The starting design is a 94-residue minibinder that lays its third strand alongside a strand of its target, an EthD family reductase from a Chloroflexota bacterium.

Target sequence: MVRLIALYSQPDDPAAFDSHYRDVHAPIVRPYPNLRGVRLTKADGLGGRPAPFYLLAEMSFDSRADLDEALASDPGRESGRDLRSFAQAGVLLFVADDDAALDA

Starting binder: FTERIARRVEERLEAWLRSRGYFDARVDIEYENNPDDPSTATVYATIDLGGAELFLNAKASARGGAADDDDDAGYSPVAEIRRYFKSLLRSEYS

Computed backbone of the complex, before any changes:
């Protein structure tokens, strides 16, 4: 299993960010082909300080090929365009590979 | 905001990213001029950091005033890159 990771930076207007994500962005992501699950987690900082990121989004797929197909799909391209509408402070995208996990 | 300015911002941001250790960095700049205020534009950056992709945007003004205030806080690579991007927009578009 692999996960597409999106780390969103702190927005100027968190309420507006949350509303757009809930009402616009999440509905665009939901029909991704091959999507197994989505986990959305608010970040918080150590010692009462703000975290460097606001939201961690994880989109799970069975394989790299399934993730790549989703990104190339119409929903995948539409979600990329939608980032301009609410992720002005930035979003960093990369892949977490559960098959390469370290034992702890 | 013009194609020539966009290409210059790409070049300078790529060079700065390489100096920060992102040796394979590629930057793509798109922009939308504001039809109601032709001295302002929204500038979009798509940055390939080598295995990770970063999306940013900022407003730019040809009048020399800050289009966005520099209110990024904390120590993160994304915040550092965004601060530099905004400083390039101020210097290259004015």
């Amino acid at each position: 299993m692999v996960r597409l990771i999106a780390l969103y930076s702190q927005p100027d207007d968190p309420a507006a960010f949350d509303s757009h994500y809930r009402d616009v962005h999440a509905p665009i992501v939901r029909p991704y082909p091959n999507l197994r699950g989505v986990r959305l987690t608010k970040a918080d900082g150590l010692g009462g300080r703000p975290a460097p990121f606001y939201l961690l989004a994880e989109m799970s797929f069975d394989s790299r090929a399934d993730l790549d197909e989703a990104l190339a799909s119409d929903p995948g391209r539409e979600s990329g365009r939608d980032l301009r509408s609410f992720a002005q402070a930035g979003v960093l995208l990369f892949v977490a590979d559960d098959d390469a996990a370290l034992d702890a | 905001f013009t194609e020539r300015i966009a290409r210059r911002v790409e070049e300078r941001l790529e060079a700065w990213l390489r100096s920060r250790g992102y040796f394979d960095a590629r930057v793509d700049i798109e922009y939308e001029n504001n039809p109601d205020d032709p001295s302002t534009a929204t500038v979009y950056a798509t940055i390939d950091l080598g295995g990770a992709e970063l999306f940013l945007n900022a407003k730019a003004s040809a009048r020399g005033g800050a289009a966005d205030d520099d209110d990024d806080a904390g120590y993160s690579p994304v915040a550092e890159i965004r601060r530099y991007f905004k400083s390039l927009l101020r210097s290259e578009y004015s």

The backbones of binder Glu53 and Phe55 hydrogen-bond to those of target Leu93 and Val91, respectively. Binder Glu30 and Tyr44 meet Arg84 on a target helix, while Val78, on the binder's second helix, rests against target Phe53 and Leu92. All structures and binding effects here are model predictions, and experiments might show something different.

## Smaller side chains and a new charge

Binder Glu30 forms a salt bridge with target Arg84, Phe55 and Val78 cover hydrophobic residues, and Asn57 hydrogen-bonds to Arg84's backbone. What happens with Glu30Ala, Phe55Gly, Asn57Asp and Val78Ala together?

Computed binding goes down sharply, and the mutant cannot be placed reliably. Losing so much packing along with the salt bridge is the likely cause.

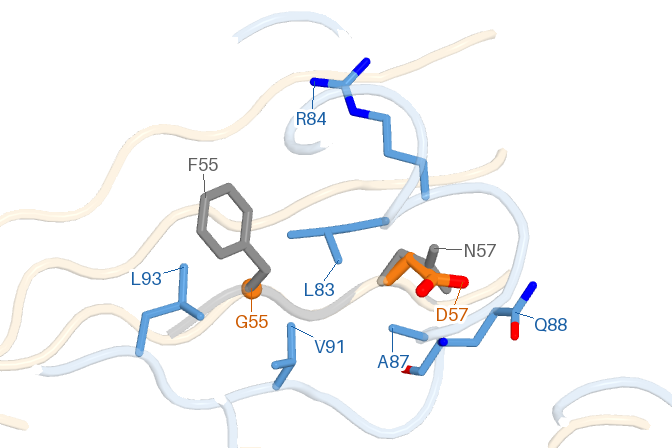
Phe55Gly and Asn57Asp, overlaid on the earlier pose near target Leu83, Arg84 and Val91, with old side chains gray, new ones orange and target residues blue. These views use one predicted model apiece and draw its polar contacts as dashes; some don't hold up in repeat predictions, and the text doesn't count them.

## Lysine and tryptophan

Binder Tyr44 leans on target Arg84, and Leu56 grazes the target loop from Gln88 to Gly90. How do Tyr44Lys and Leu56Trp fare?

The pair is predicted to be strongly deleterious, leaving no trustworthy bound arrangement. Lysine may repel Arg84, or tryptophan may crowd the loop.

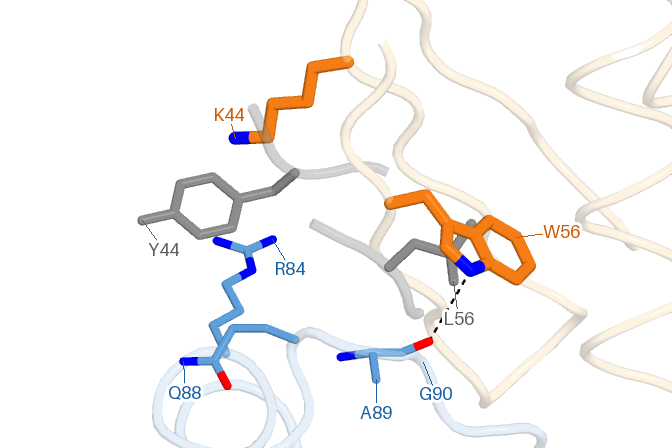
Leu56Trp and Tyr44Lys with target Arg84 and Gln88 to Gly90.

## Methionine at 56

What does Leu56Met alone do at that same light contact with the target loop?

Computed binding goes up, making this mutant the running best. Met56 only brushes target Ala87, Gln88 and Gly90, so the contacts explain little; perhaps an unbranched, flexible chain fits more easily.

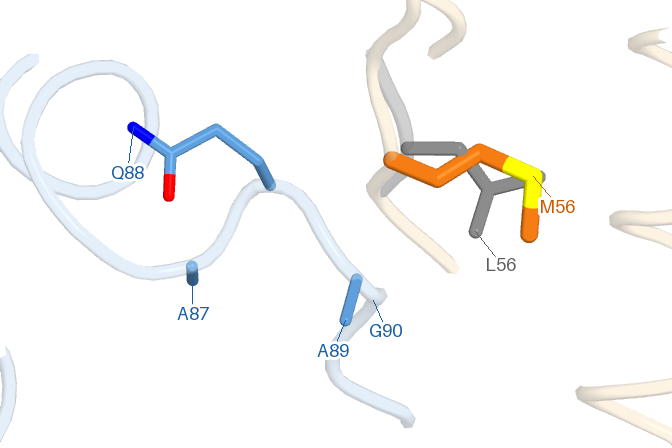
Leu56Met beside target Ala87 to Gly90.

## Positions 5 and 56

Binder Ile5, in the first helix, has no lasting target contact, while Met56 skims the target loop. What follows from Ile5Asn with Met56Leu?

These replacements are predicted to be deleterious. Leu56 lightly meets target Gln88 and Gly90. Undoing the previous gain probably contributes, and asparagine may also unsettle the helix.

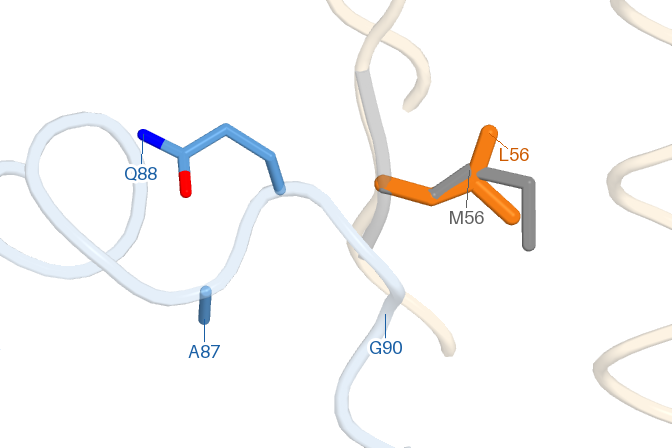
Met56Leu with target Ala87, Gln88 and Gly90.

## Aromatic rings across the sheet

Binder Glu30 and Tyr44 engage target Arg84, Glu53 pairs with target Leu93, and Asp70 lies near the like-charged target Asp12. What of Glu30Phe, Tyr44Phe, Glu53Tyr and Asp70Glu?

Computed binding goes down. Both phenylalanines lie against Arg84, Tyr53 keeps the backbone bond, and Glu70 remains near Asp12. The missing salt bridge is one plausible cause.

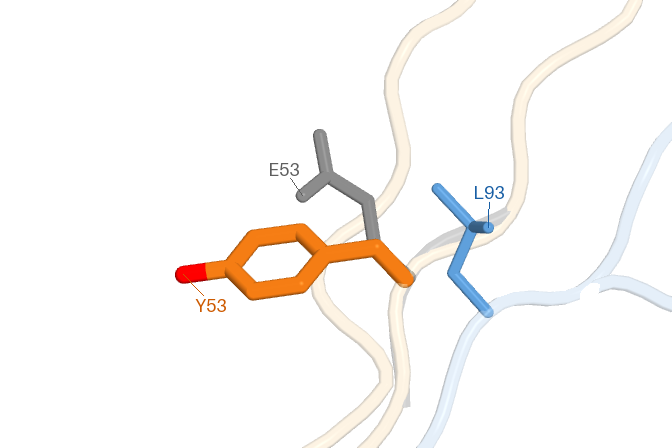
Glu53Tyr opposite target Leu93.

## Around the pairing strand

Binder Glu32 makes no stable target contact, Gly51 grazes target Leu93 and Phe94, Glu53 pairs with Leu93, and Phe55 covers target Leu83, Arg84 and Val91. How does a mutant with Glu32Arg, Gly51Ile, Glu53Ile and Phe55Tyr compare?

It is predicted to be highly deleterious, and its position on the target is uncertain. Arginine might repel Arg84, or the binder loop might need glycine's flexibility.

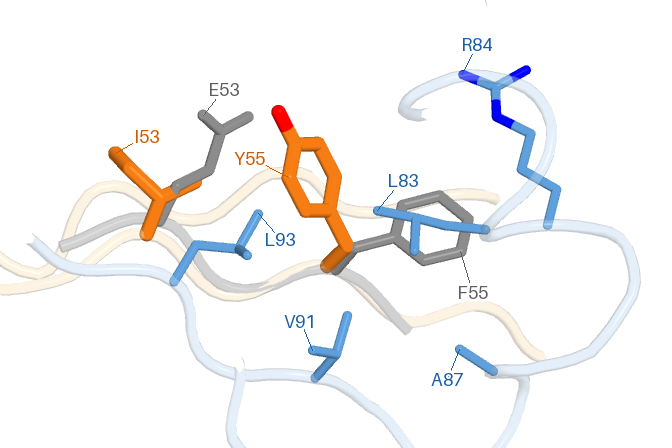
Phe55Tyr and Glu53Ile with target Leu83, Arg84, Val91 and Leu93.

## Strand and helix together

Between binder Glu53, paired with target Leu93, and Met56, beside the target loop, Leu54 rests on target Leu92. Binder Arg82 hydrogen-bonds to target Gln88's backbone and contacts Ala89. What do Glu53Leu, Leu54Trp, Met56Ser and Arg82Asn bring?

Computed binding goes far down. Trp54 spreads over target Gly90 to Leu92 and Leu53 stays paired, but Ser56 and Asn82 scarcely reach the loop. Broader packing apparently cannot offset the other changes, including the loss of arginine's hydrogen bond.

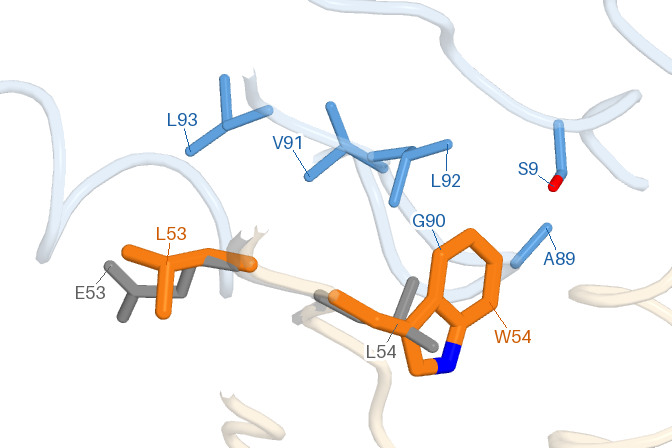
Leu54Trp and Glu53Leu along target Ala89 to Leu93.

## Two tyrosines

Binder Glu53 pairs with target Leu93, and Phe55 sits on target Leu83, Arg84 and Val91. What is the effect of Glu53Tyr with Phe55Tyr?

The combination is predicted to be neutral and is not kept. The backbone bonds survive, and Tyr55 contacts Leu83, Val91 and Leu93, probably doing much the same job as phenylalanine.

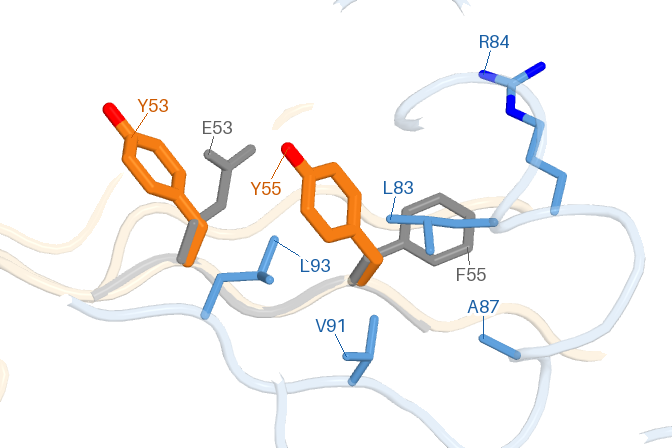
Phe55Tyr and Glu53Tyr near target Leu83, Val91 and Leu93.

## Threonine and proline

At those same strand-pairing positions, what about Glu53Thr and Phe55Pro?

Here computed binding goes down. Backbone bonds persist, Pro55 touches target Val91 and Leu93, and binder Leu54 gains contact with target Gly90 and Val91. However, proline misses target Leu83 and Arg84 and generally suits strands poorly, either of which could matter.

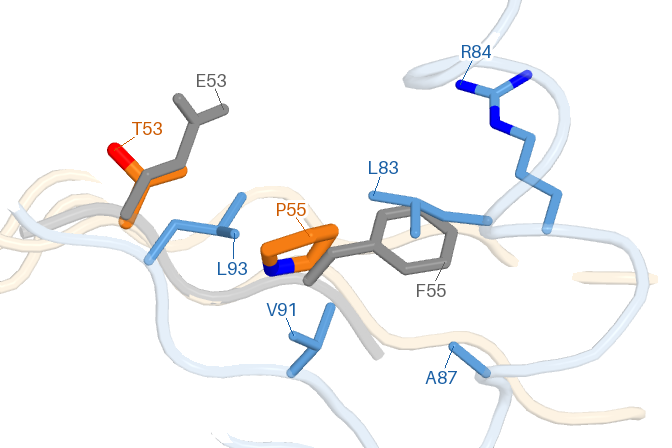
Phe55Pro and Glu53Thr near target Leu83, Val91 and Leu93.

## Glutamate at 56

Binder Met56 makes only glancing contact with target Ala87, Gln88 and Gly90. Does Met56Glu matter?

This replacement is predicted to be strongly deleterious. Glu56 grazes target Ala89 and Gly90, a shift too small to explain the result. A partly shielded charge without a partner may be costly.

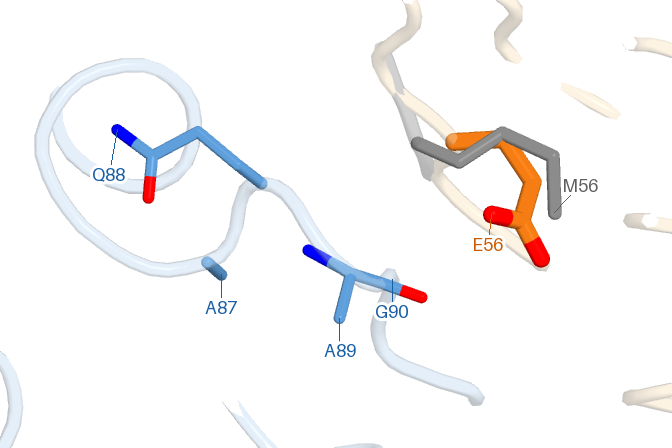
Met56Glu beside target Ala87 to Gly90.

## Tryptophan at 30

Binder Glu30 pairs its negative charge with target Arg84. What does Glu30Trp do?

It sends computed binding down. Tryptophan lies against Arg84, suggesting that contact with a ring is worth less here than the salt bridge.

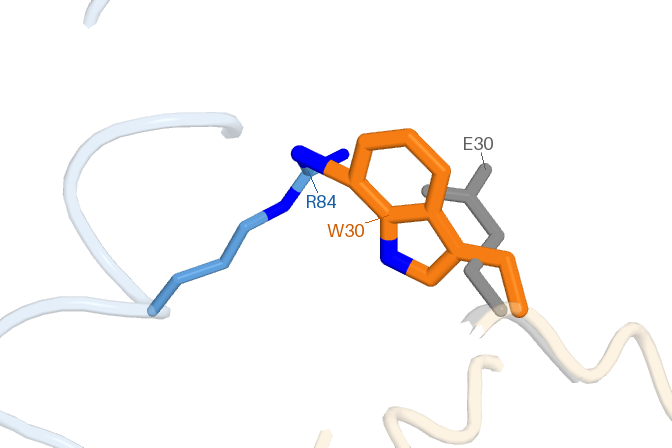
Glu30Trp facing target Arg84.

## Positions 55 and 63

Binder Phe55 covers target Leu83, Arg84 and Val91, whereas Arg63, in a binder loop, has no regular target partner. How do Phe55Met and Arg63Asp fare?

They are predicted to be beneficial, and both join Met56 in the running best. Met55 keeps the backbone bond to Val91 but nestles only against Leu83, and Asp63 has no steady contact. The contacts do not explain the gain, which could come from either replacement.

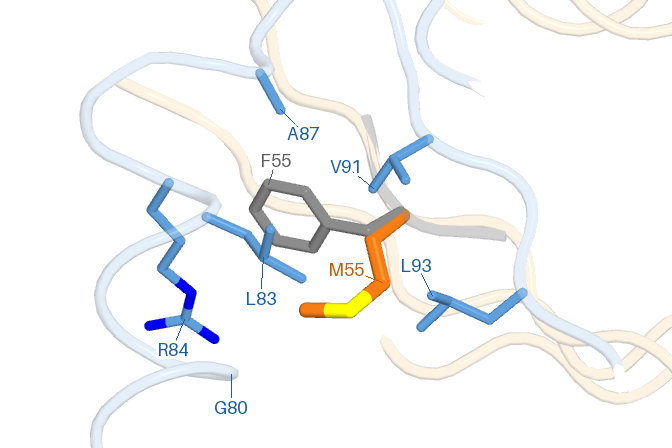
Phe55Met among target Leu83, Arg84 and Val91.

## Tyrosine at 53 alone

Binder Glu53 holds target Leu93 through its backbone. What does Glu53Tyr do by itself?

Computed binding goes down, although that bond remains. Tyrosine adds no packing, and the contacts offer no clear reason for the decline.

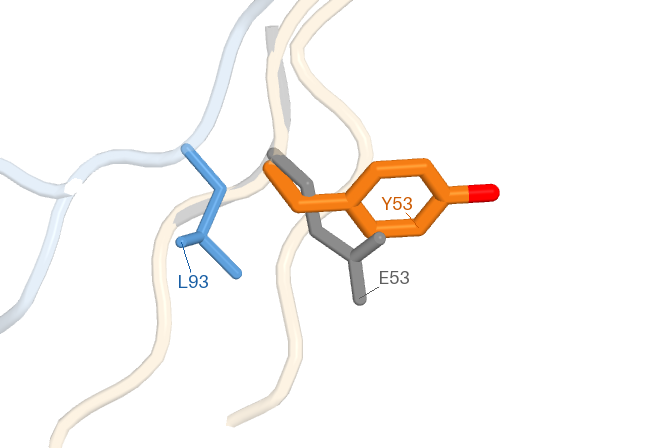
Glu53Tyr next to target Leu93.

## Isoleucine and phenylalanine

With binder Glu53 paired to target Leu93 and Met55 against target Leu83, what comes of Glu53Ile and Met55Phe?

The mutant is predicted to be markedly deleterious. Ile53 gains side-chain contact with Leu93, and Phe55 touches target Leu83 and Val91, but binder Asn57 loses its hydrogen bond to target Arg84's backbone. The new packing may sit poorly with asparagine at 57.

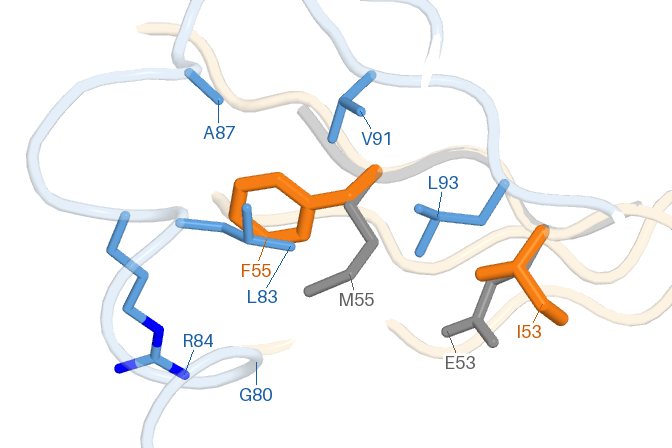
Met55Phe and Glu53Ile with target Leu83, Val91 and Leu93.

## Adding glycine and threonine

Binder Asn57 bonds to the backbones of target Arg84 and Gln88, and Tyr75 brushes target Pro52. What if Glu53Ile and Met55Phe, facing target Leu93 and Leu83, come with Asn57Gly and Tyr75Thr?

Computed binding goes up, and all four enter the running best. Ile53 rests on Leu93, and Phe55 reaches target Leu83, Arg84, Ala87 and Val91. Gly57 keeps the backbone bond to Gln88, Thr75 has no lasting contact, and binder Glu32 gains a salt bridge with Arg84.

Only Asn57Gly and Tyr75Thr separate this mutant from the previous one, so one or both account for the reversal. Removing the side chain at 57 may let the sheet settle closer.

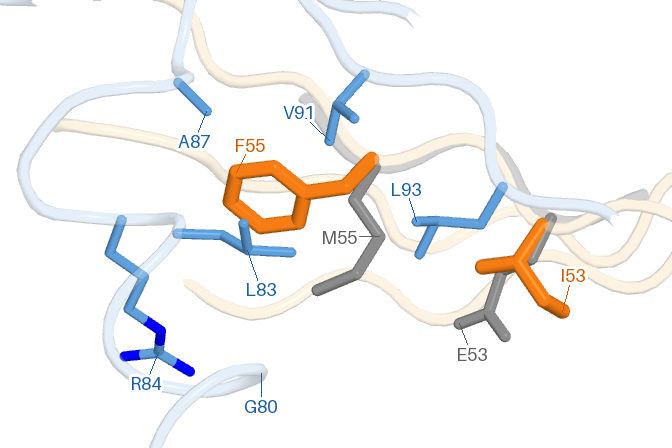
Met55Phe and Glu53Ile with target Leu83, Arg84, Ala87, Val91 and Leu93.

## Leucine at 86

Binder Lys86, on the second helix, makes no persistent target contact. What does Lys86Leu change?

It is predicted to be neutral and is not carried forward. Leu86 also stays out of the interface, and binder Phe55 loses touch with target Ala87 at no evident cost.

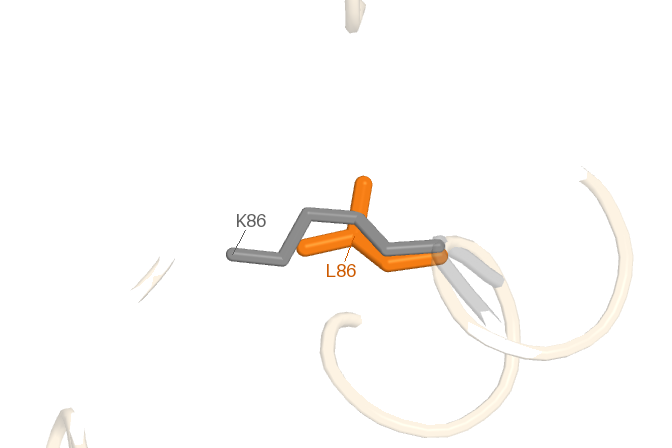
Lys86Leu, with no target residue near enough to draw.

## What this target wants

The best design overall carries Glu53Ile, Leu56Met, Asn57Gly, Arg63Asp and Tyr75Thr. Its computed binding is far above that of the start, and its interface is confidently predicted.

Final binder: FTERIARRVEERLEAWLRSRGYFDARVDIEYENNPDDPSTATVYATIDLGGAILFMGAKASADGGAADDDDDAGTSPVAEIRRYFKSLLRSEYS

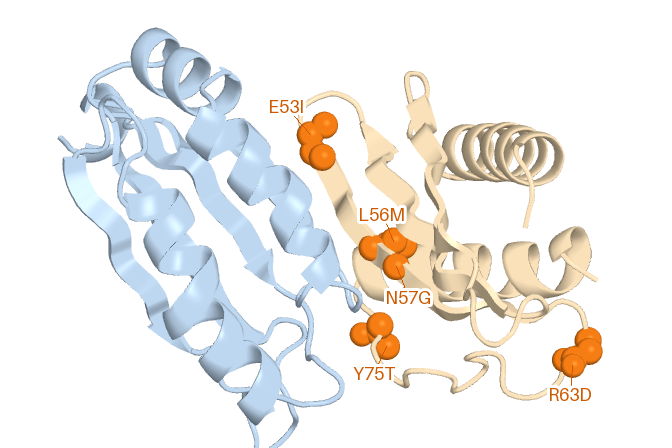
The final complex, with the target pale blue, the binder pale orange and side chains that differ from the start as orange spheres.

The predictions favor a binder strand whose backbone at 53, 55 and 57 pairs with target Leu93, Val91 and Gln88. Position 55 suits a sizeable hydrophobic side chain that reaches target Leu83. Isoleucine at 53 with phenylalanine at 55 is favored only alongside Gly57 and Thr75, so these positions are best judged together. Methionine is the preferred residue among those tried at 56.

Around that strand, the favored design meets target Arg84 with glutamates at 30 and 32 and tyrosine at 44, covers target Leu92 with Leu54 and Val78, and reaches target Gln88's backbone with Arg82. The predictions argue against trading Glu30 for a ring, placing glutamate at 56 or introducing tyrosine alone at 53. Less certainly, since they came with other replacements, they also disfavor glycine or proline at 55 and positive charges near target Arg84.